The target is a CoA-binding protein from a Leptospiraceae bacterium: MENVVLEKLKKKDLKIFLIGATNDKTKYGNTIYRDLKSKNIEVYGINPKATTIENDKAYHTIHEPNVKPDILNFVVPPKIGIEIIRDAINSGFDNFWLQPGAESEEIISLLEANKKNYLAHSCVMVQTR

The starting binder is a 125-residue nanobody (VHH): DVQLVESGGGLVQPGGSLRLSCAASGRSFEFDNMGWFRQAPGKEREFVVAIDYIGRTKDAVSLEGRFTISRDNAKNTVYLQINSLRPEDTAVYYCASVPPGEHSFPTDPDDFDYWGQGTLVTVSS

Predicted complex (target, then binder):
Amino acid sequence: MENVVLEKLKKKDLKIFLIGATNDKTKYGNTIYRDLKSKNIEVYGINPKATTIENDKAYHTIHEPNVKPDILNFVVPPKIGIEIIRDAINSGFDNFWLQPGAESEEIISLLEANKKNYLAHSCVMVQTR
Amino acid sequence: DVQLVESGGGLVQPGGSLRLSCAASGRSFEFDNMGWFRQAPGKEREFVVAIDYIGRTKDAVSLEGRFTISRDNAKNTVYLQINSLRPEDTAVYYCASVPPGEHSFPTDPDDFDYWGQGTLVTVSS
């Protein structure tokens, strides 16, 4: 059985919100942002403190981009991610990708309790090669 | 119980090569960032080389590329290849790991959660 979130990678006009995108080149949020852009994937960087990421427009919340994402990809610590996930659930977002280190038992239980699609313990850079 | 065990140390001649292994157990280390450090007598533990979970590597510039890290996730094992050995490379070599976090390449010993017991490399003169 294929994972529903993973299946979204087959979409022709795939849109990803990257929660935790950053200009800090020592962080995975920068590495992932640059990797997805190099693959011509439409990625929207979500960072509460940045107006640009790699010279592209960045967004402070998941609500600021005027598009519907296929995937919310999380590359933030679980303590930060869980509050954004609660907001996303209440706002009708359905497809959650937890990068290695972004998952927790609490987050997974929350997503399961709300019957959301999720993928954990997987890296989007690897899966889009 | 999480454990890192280094092996492969020993006595080698200057100019020689040596391959160290770090066997991890207790869980999968597939997504851990892994590193090698060394400590010579009377000195502080210093960064040698690291590999992140996507396979990118970073080495200490002062070591002139003589130290190469690789990983085999199927064996839960990390390797250190040491080439062109010099007497100043004599040290106890430690494997270290940290679960994935925000940073790709921690290089400070304080950033690593798990440490092996070390393996001694002695380069004769």

The site combines a target loop, D24 to K27, the neighbouring helical residues Y28 and T31, and a mostly nonpolar surface formed by P77, P100, H121, C123 and M125. At the start, the binder's CDR3 makes backbone hydrogen bonds from E102 to target Y28 and from S104 to target T26. Binder F31 in CDR1, with Y53 and I54 in CDR2, covers much of the nonpolar surface.

Residues are numbered sequentially along each chain, not by an antibody scheme, and both chains have a P100 and a G101. Every structure and binding outcome here comes from computation, not experiment.

## Step 1: Y53F/S104N

Predicted binding for the Y53F/S104N variant is far weaker than for the starting design, which remains the current lead. Without its hydroxyl, binder residue 53 still meets target Y28 and C123 but loses target P100. In CDR3, N104 adds hydrogen bonds to the backbone of target K25 and T26 while giving up packing against Y28. Either lost contact could outweigh the new bonds.

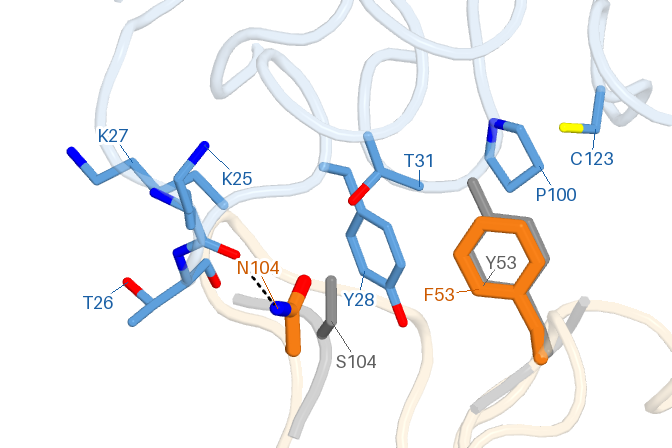
Y53F/S104N near target K25, T26, Y28, P100 and C123, with old side chains in gray, new ones in orange and target residues in blue. Only one of the repeated predictions is pictured each time, with dashes for its possible hydrogen bonds; the discussion ignores those that don't recur across predictions.

## Step 2: R56K/G101F

The computed verdict on R56K/G101F is a large loss. In the current lead, binder R56 hydrogen-bonds to target T31, and binder G101 only grazes target Y28. The variant cannot be placed reliably, so its contacts are unknown. A phenyl ring may be too much for a CDR3 position that had no side chain.

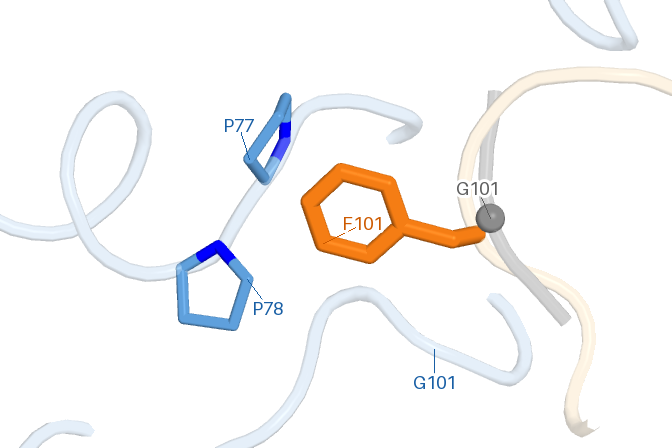
Binder G101F beside target P77, P78 and G101.

## Step 3: H103E/S104M/P106L

After H103E/S104M/P106L, all in CDR3, predicted binding improves, and the variant becomes the current lead. Binder E103 keeps the histidine's packing against target K27 and adds a hydrogen bond to T26, despite lying near the like-charged D24. Binder M104 retains the backbone bond and spreads its longer side chain over target T26, K27, Y28 and T31. Binder residue 106 has no lasting contact in either form, and binder R56 stops packing against target T31. The new contacts at 103 and 104 are both plausible sources of the gain.

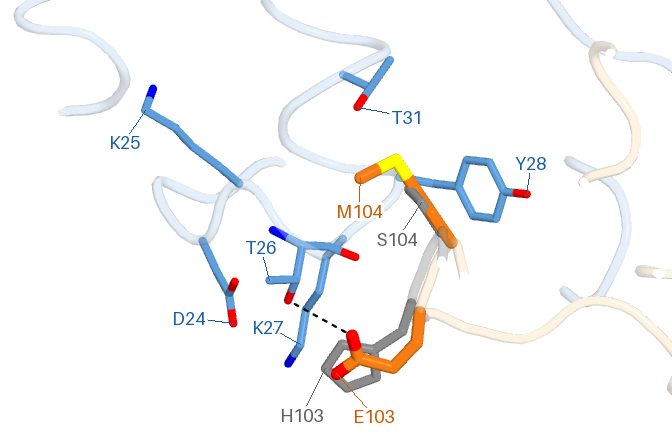
H103E and S104M against target D24 to Y28 and T31.

## Step 4: P100S/M104Y

Relative to the current lead, P100S/M104Y is predicted to make a much poorer binder. Binder S100 trades proline's packing against target P100 for a hydrogen bond to that residue's backbone. Binder Y104 bonds to the backbone of target K25 but loses the backbone bond to T26 and the contact with T31. Binder E103 also loses its bond to target T26, which suggests that the bulky ring disturbs the way the loops meet.

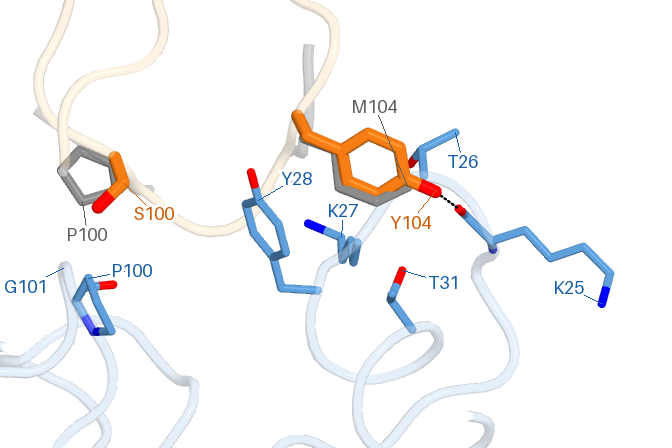
Binder P100S/M104Y with target K25 to Y28, T31 and P100.

## Step 5: D52P/I54F

For the D52P/I54F variant, modelled binding strength shrinks sharply. In the current lead, these CDR2 residues lie at the edge of target Y28 and against target M125, respectively. No dependable pose emerges for the variant. Proline may distort the CDR2 backbone, or phenylalanine may not fit where isoleucine does.

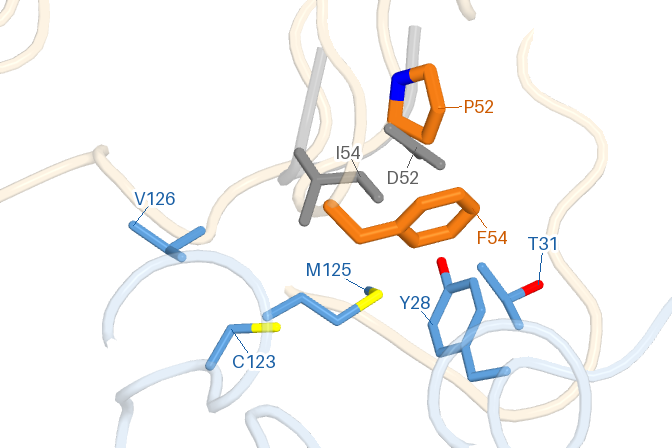
D52P/I54F near target Y28, C123 and M125.

## Step 6: N33T/P99K

The expected effect of N33T/P99K is to strengthen binding, and both mutations are carried forward. In CDR1, T33 gives up the asparagine's hydrogen bond to target Y28, while CDR3 residue 99 has no stable target contact before or after. In the new lead, binder P100 also packs against target G101, and binder D52 hydrogen-bonds to target Y28. The mutated residues' own contacts do not explain the gain, which may come from how the loops settle.

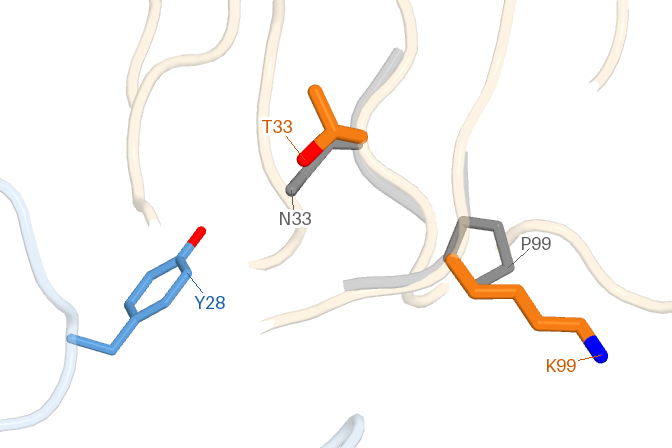
N33T/P99K with target Y28.

## Step 7: M104S/L106P

Computed binding for the M104S/L106P variant seems level with the current lead, which is kept. Binder S104 holds the backbone bond to target T26 but packs only against Y28, and binder residue 106 stays off the interface. Among other shifts, binder R56 regains target T31 and binder D52 loses its bond to target Y28. Undoing these two mutations from step 3 costs little, pointing to H103E as the main contributor there, although the background has since changed.

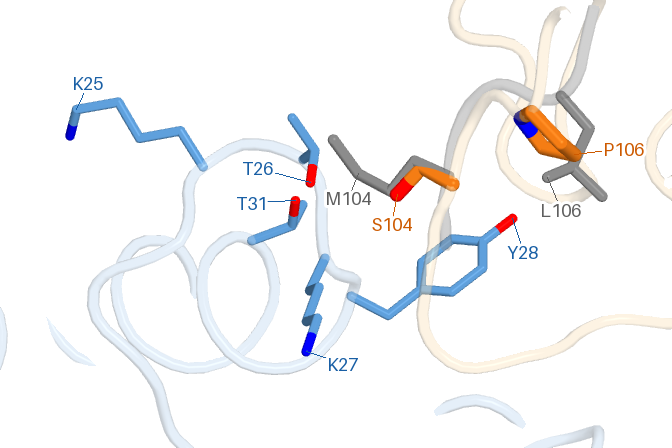
M104S/L106P with target K25 to Y28 and T31.

## Step 8: D52G/Y53K/G101E

For D52G/Y53K/G101E, the predicted verdict is a heavy loss. The mutations remove binder D52, which bonds to target Y28, and the ring of binder Y53, which spans target Y28, P100 and C123. The variant's pose is uncertain. Lysine is probably a poor substitute on that nonpolar patch, but adding a glycine to CDR2 and removing one from CDR3 could also reshape the loops.

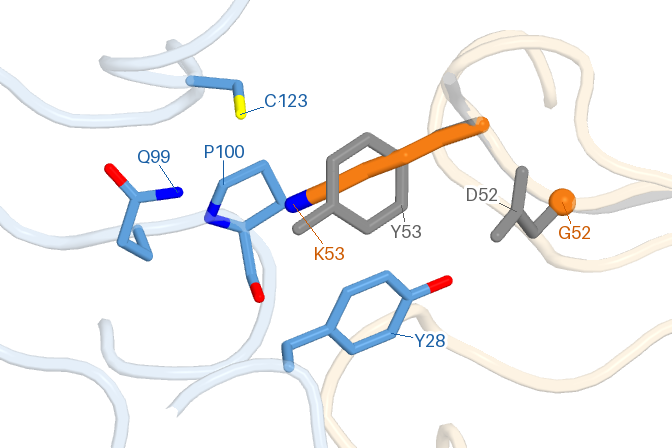
D52G and Y53K, laid onto the earlier design's pose, near target Y28, Q99, P100 and C123.

## Step 9: D52Q/E102Q

Binding after D52Q/E102Q is predicted to be about unchanged, and the current lead stays. Binder Q52 loses the hydrogen bond to target Y28, while binder I54 gains packing against that ring. Binder Q102 keeps the backbone bond to target Y28 and the contact with P77, and adds V76. Neither negative charge appears essential, unless the two mutations offset each other.

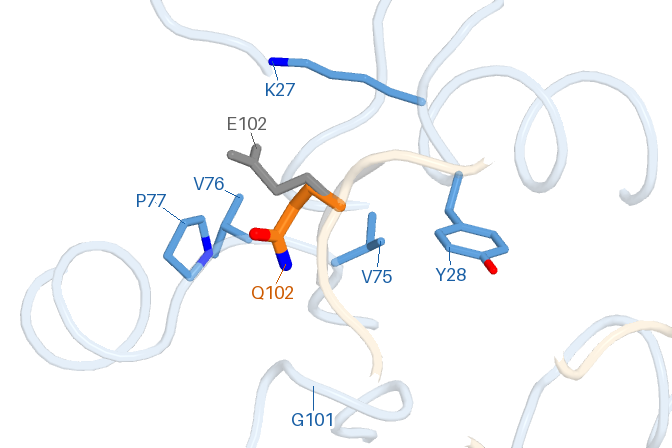
E102Q among target K27, Y28, V76 and P77.

## Step 10: E102G/M104S

Compared with the current lead, E102G/M104S gives a far poorer binder in the model. Both backbone bonds survive, but binder G102 has no side chain to lay against target P77, and binder S104 packs only against target Y28. Binder D52 also loses its bond to that tyrosine. Since M104S is tolerated in step 7, albeit with L106P, glycine is the likelier cause, through lost packing or a looser CDR3.

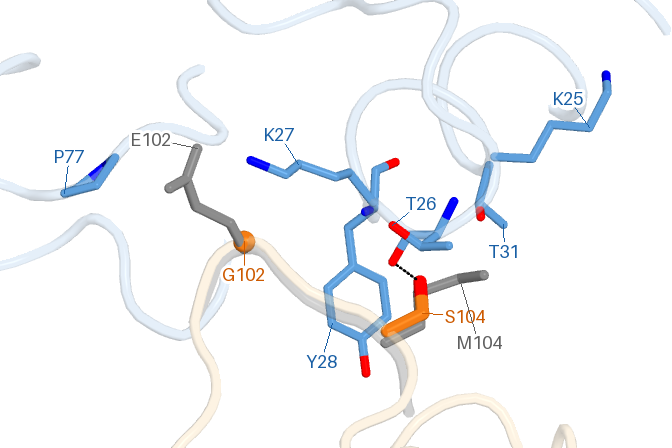
E102G/M104S with target T26, Y28, T31 and P77.

## Step 11: F31N/E102R

For the F31N/E102R variant, predicted binding strength falls steeply. Binder N31 still touches target P100 but replaces aromatic packing against H121 with a hydrogen bond to its backbone. Binder R102 keeps the backbone bond and the contact with target P77, yet brings a positive charge up against target K27. Binder P100 also loses target G101. Charge repulsion and reduced nonpolar contact may both contribute.

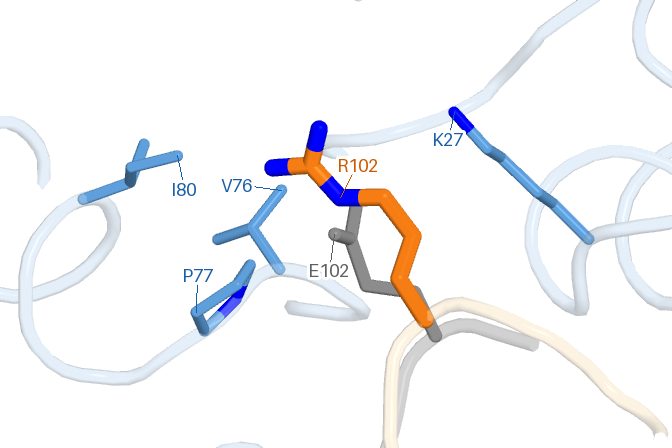
E102R near target K27, V76, P77 and I80.

## Step 12: Y53D/E103M

What Y53D/E103M does to modelled binding is weaken it greatly. There is no trustworthy pose, so only the old contacts offer clues. Aspartate puts a short, charged side chain where binder Y53 covers target Y28, P100 and C123. Methionine is unlikely to replace the hydrogen bond from binder E103 to target T26. Either change could be costly.

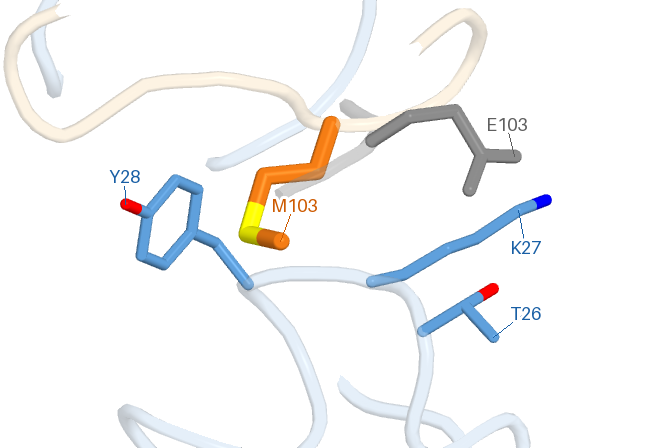
E103M beside target T26, K27 and Y28.

## Step 13: R56Q/K58W

Predicted binding for the R56Q/K58W variant is stronger than for the current lead, which it replaces. Binder residue 56 goes from brushing target T31 to brushing Y28, and binder residue 58 makes no persistent contact in either form. Elsewhere, binder I54 gains packing against target Y28, and binder E103 forms a salt bridge with target K27. Removing two positive charges from CDR2 may suit a site bearing lysines, but the effect looks indirect and cannot be assigned to either mutation.

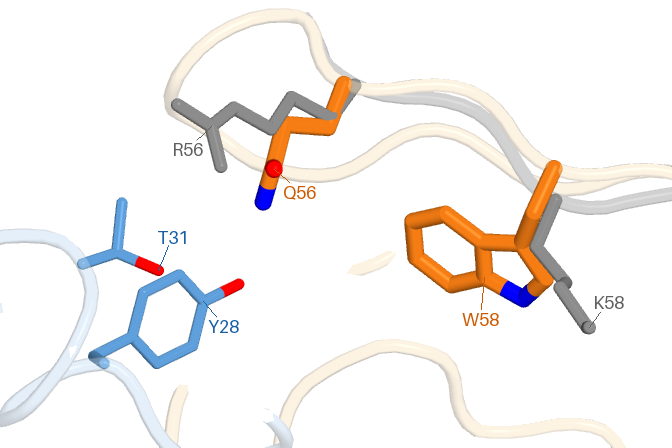
R56Q/K58W with target Y28 and T31.

## Step 14: P100Q/E103Y

The modelled verdict on P100Q/E103Y is a large loss. Binder Q100 keeps contact with target P100 and G101 and adds Y28. Binder Y103 rests against target T26 and K27 but makes neither the hydrogen bond nor the salt bridge. Those polar interactions, and perhaps proline's restraint on CDR3, seem to be worth more than the added packing.

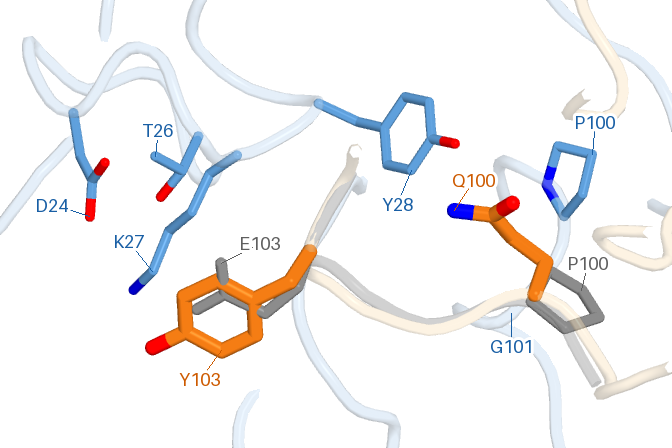
Binder P100Q/E103Y with target T26, K27, Y28, P100 and G101.

## Step 15: F31H/F105W

After F31H/F105W, expected binding is reduced. Binder H31 preserves the packing against target P100 and H121 and adds a hydrogen bond to the H121 backbone. Binder W105, like the phenylalanine before it, only skims target K25 and T26. These contacts do not explain the decline, though the loss of binder E103's salt bridge to target K27, or the more polar ring at 31, might.

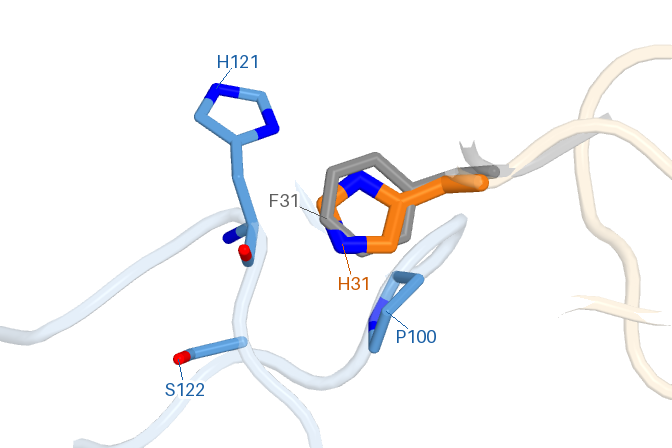
F31H against target P100, H121 and S122.

## Step 16: P100H/E102W/M104V

Relative to the current lead, P100H/E102W/M104V makes a much poorer predicted binder. Binder W102 reaches across target V75, V76, P77, G101 and A102, binder H100 keeps the proline's partners, and both CDR3 backbone bonds remain. However, binder V104 falls short of target T31, and binder I54 leaves target Y28 while gaining a backbone hydrogen bond to R129. The wider contact may come at the price of a strained loop or a shifted pose.

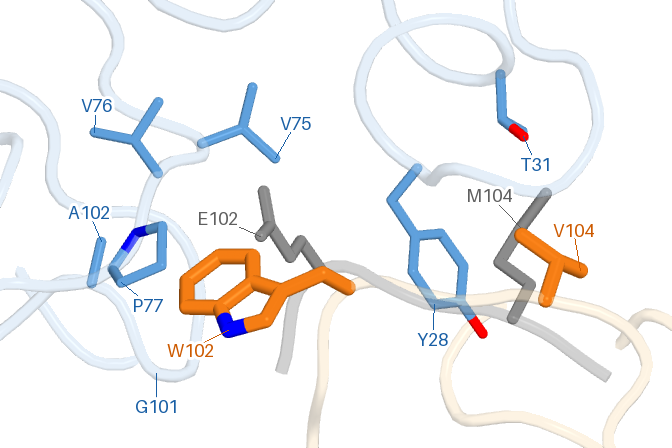
E102W and M104V with target Y28, T31, V75 to P77, G101 and A102.

## Step 17: T33L/M104I

For the T33L/M104I variant, computed binding strength holds about steady, and the current lead is retained. Binder residue 33 remains at the fringe of target Y28. Binder I104 keeps the backbone bond and the packing along target T26 to Y28, losing T31. The salt bridge to target K27 disappears, as does some packing by binder I54 and P100, so none of these lost contacts looks indispensable.

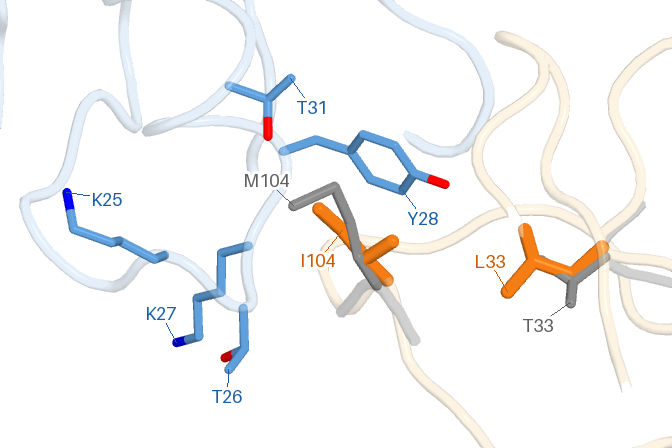
T33L/M104I near target K25 to Y28 and T31.

## Step 18: P100M/E103W/M104W

The predicted effect of P100M/E103W/M104W is to weaken binding severely. The variant has no reliable placement on the target. It gives up the CDR3 proline that meets target P100 and G101, along with the glutamate that bonds to target T26 and K27. Adjacent tryptophans may also be too bulky to lie along that target loop.

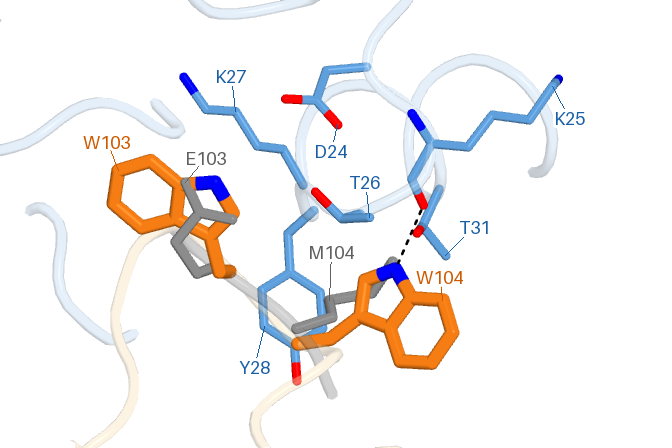
E103W and M104W beside target D24 to Y28 and T31.

## The resulting design

The best design overall is the lead from step 13: DVQLVESGGGLVQPGGSLRLSCAASGRSFEFDTMGWFRQAPGKEREFVVAIDYIGQTWDAVSLEGRFTISRDNAKNTVYLQINSLRPEDTAVYYCASVKPGEEMFLTDPDDFDYWGQGTLVTVSS

It carries N33T/R56Q/K58W/P99K/H103E/S104M/P106L. It is predicted to bind far better than the starting nanobody, and its interface is modelled with confidence.

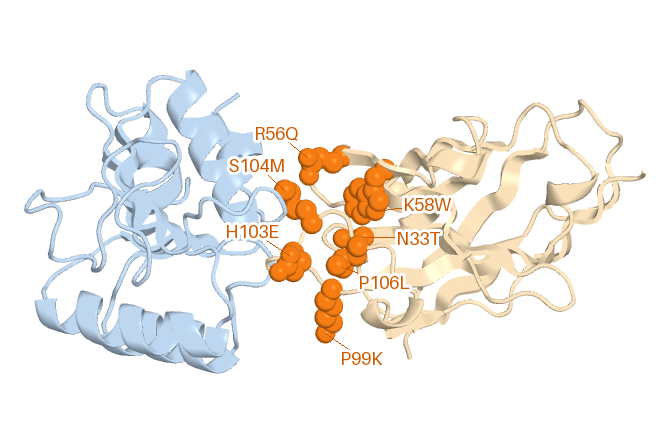
The final complex, with the target in pale blue, the binder in pale orange and side chains that differ from the start as orange spheres.

## What this target wants

The predictions favor a CDR3 whose backbone pairs with target Y28 and T26 through binder positions 102 and 104. Position 102 suits glutamate or glutamine, long enough to reach target P77. Position 103 suits glutamate, which can bond to target T26 and K27 despite the nearby D24. Position 104 is more permissive: methionine packs most widely, but serine and isoleucine each appear in a variant that matches its lead. Binder P100 and G101 are best kept, since every variant that replaces either is predicted to bind far worse.

On the nonpolar surface, the predictions favor binder F31 against target P100 and H121, binder Y53 across target Y28, P100 and C123, and binder I54 against target Y28 and M125. Binder D52 hydrogen-bonds to target Y28, though glutamine appears tolerable there. The edges offer room for improvement, as N33T/P99K and R56Q/K58W both raise predicted binding with little direct contact.

The predictions argue against charged replacements for binder Y53, polar replacements for F31, proline or glycine at 52, glycine, arginine or tryptophan at 102, and tyrosine or tryptophan at 103 or 104. Each of these appears only alongside other mutations, so the individual warnings are inferences. An added hydrogen bond or a broader contact generally fails to improve predicted binding when it comes at the expense of the existing fit.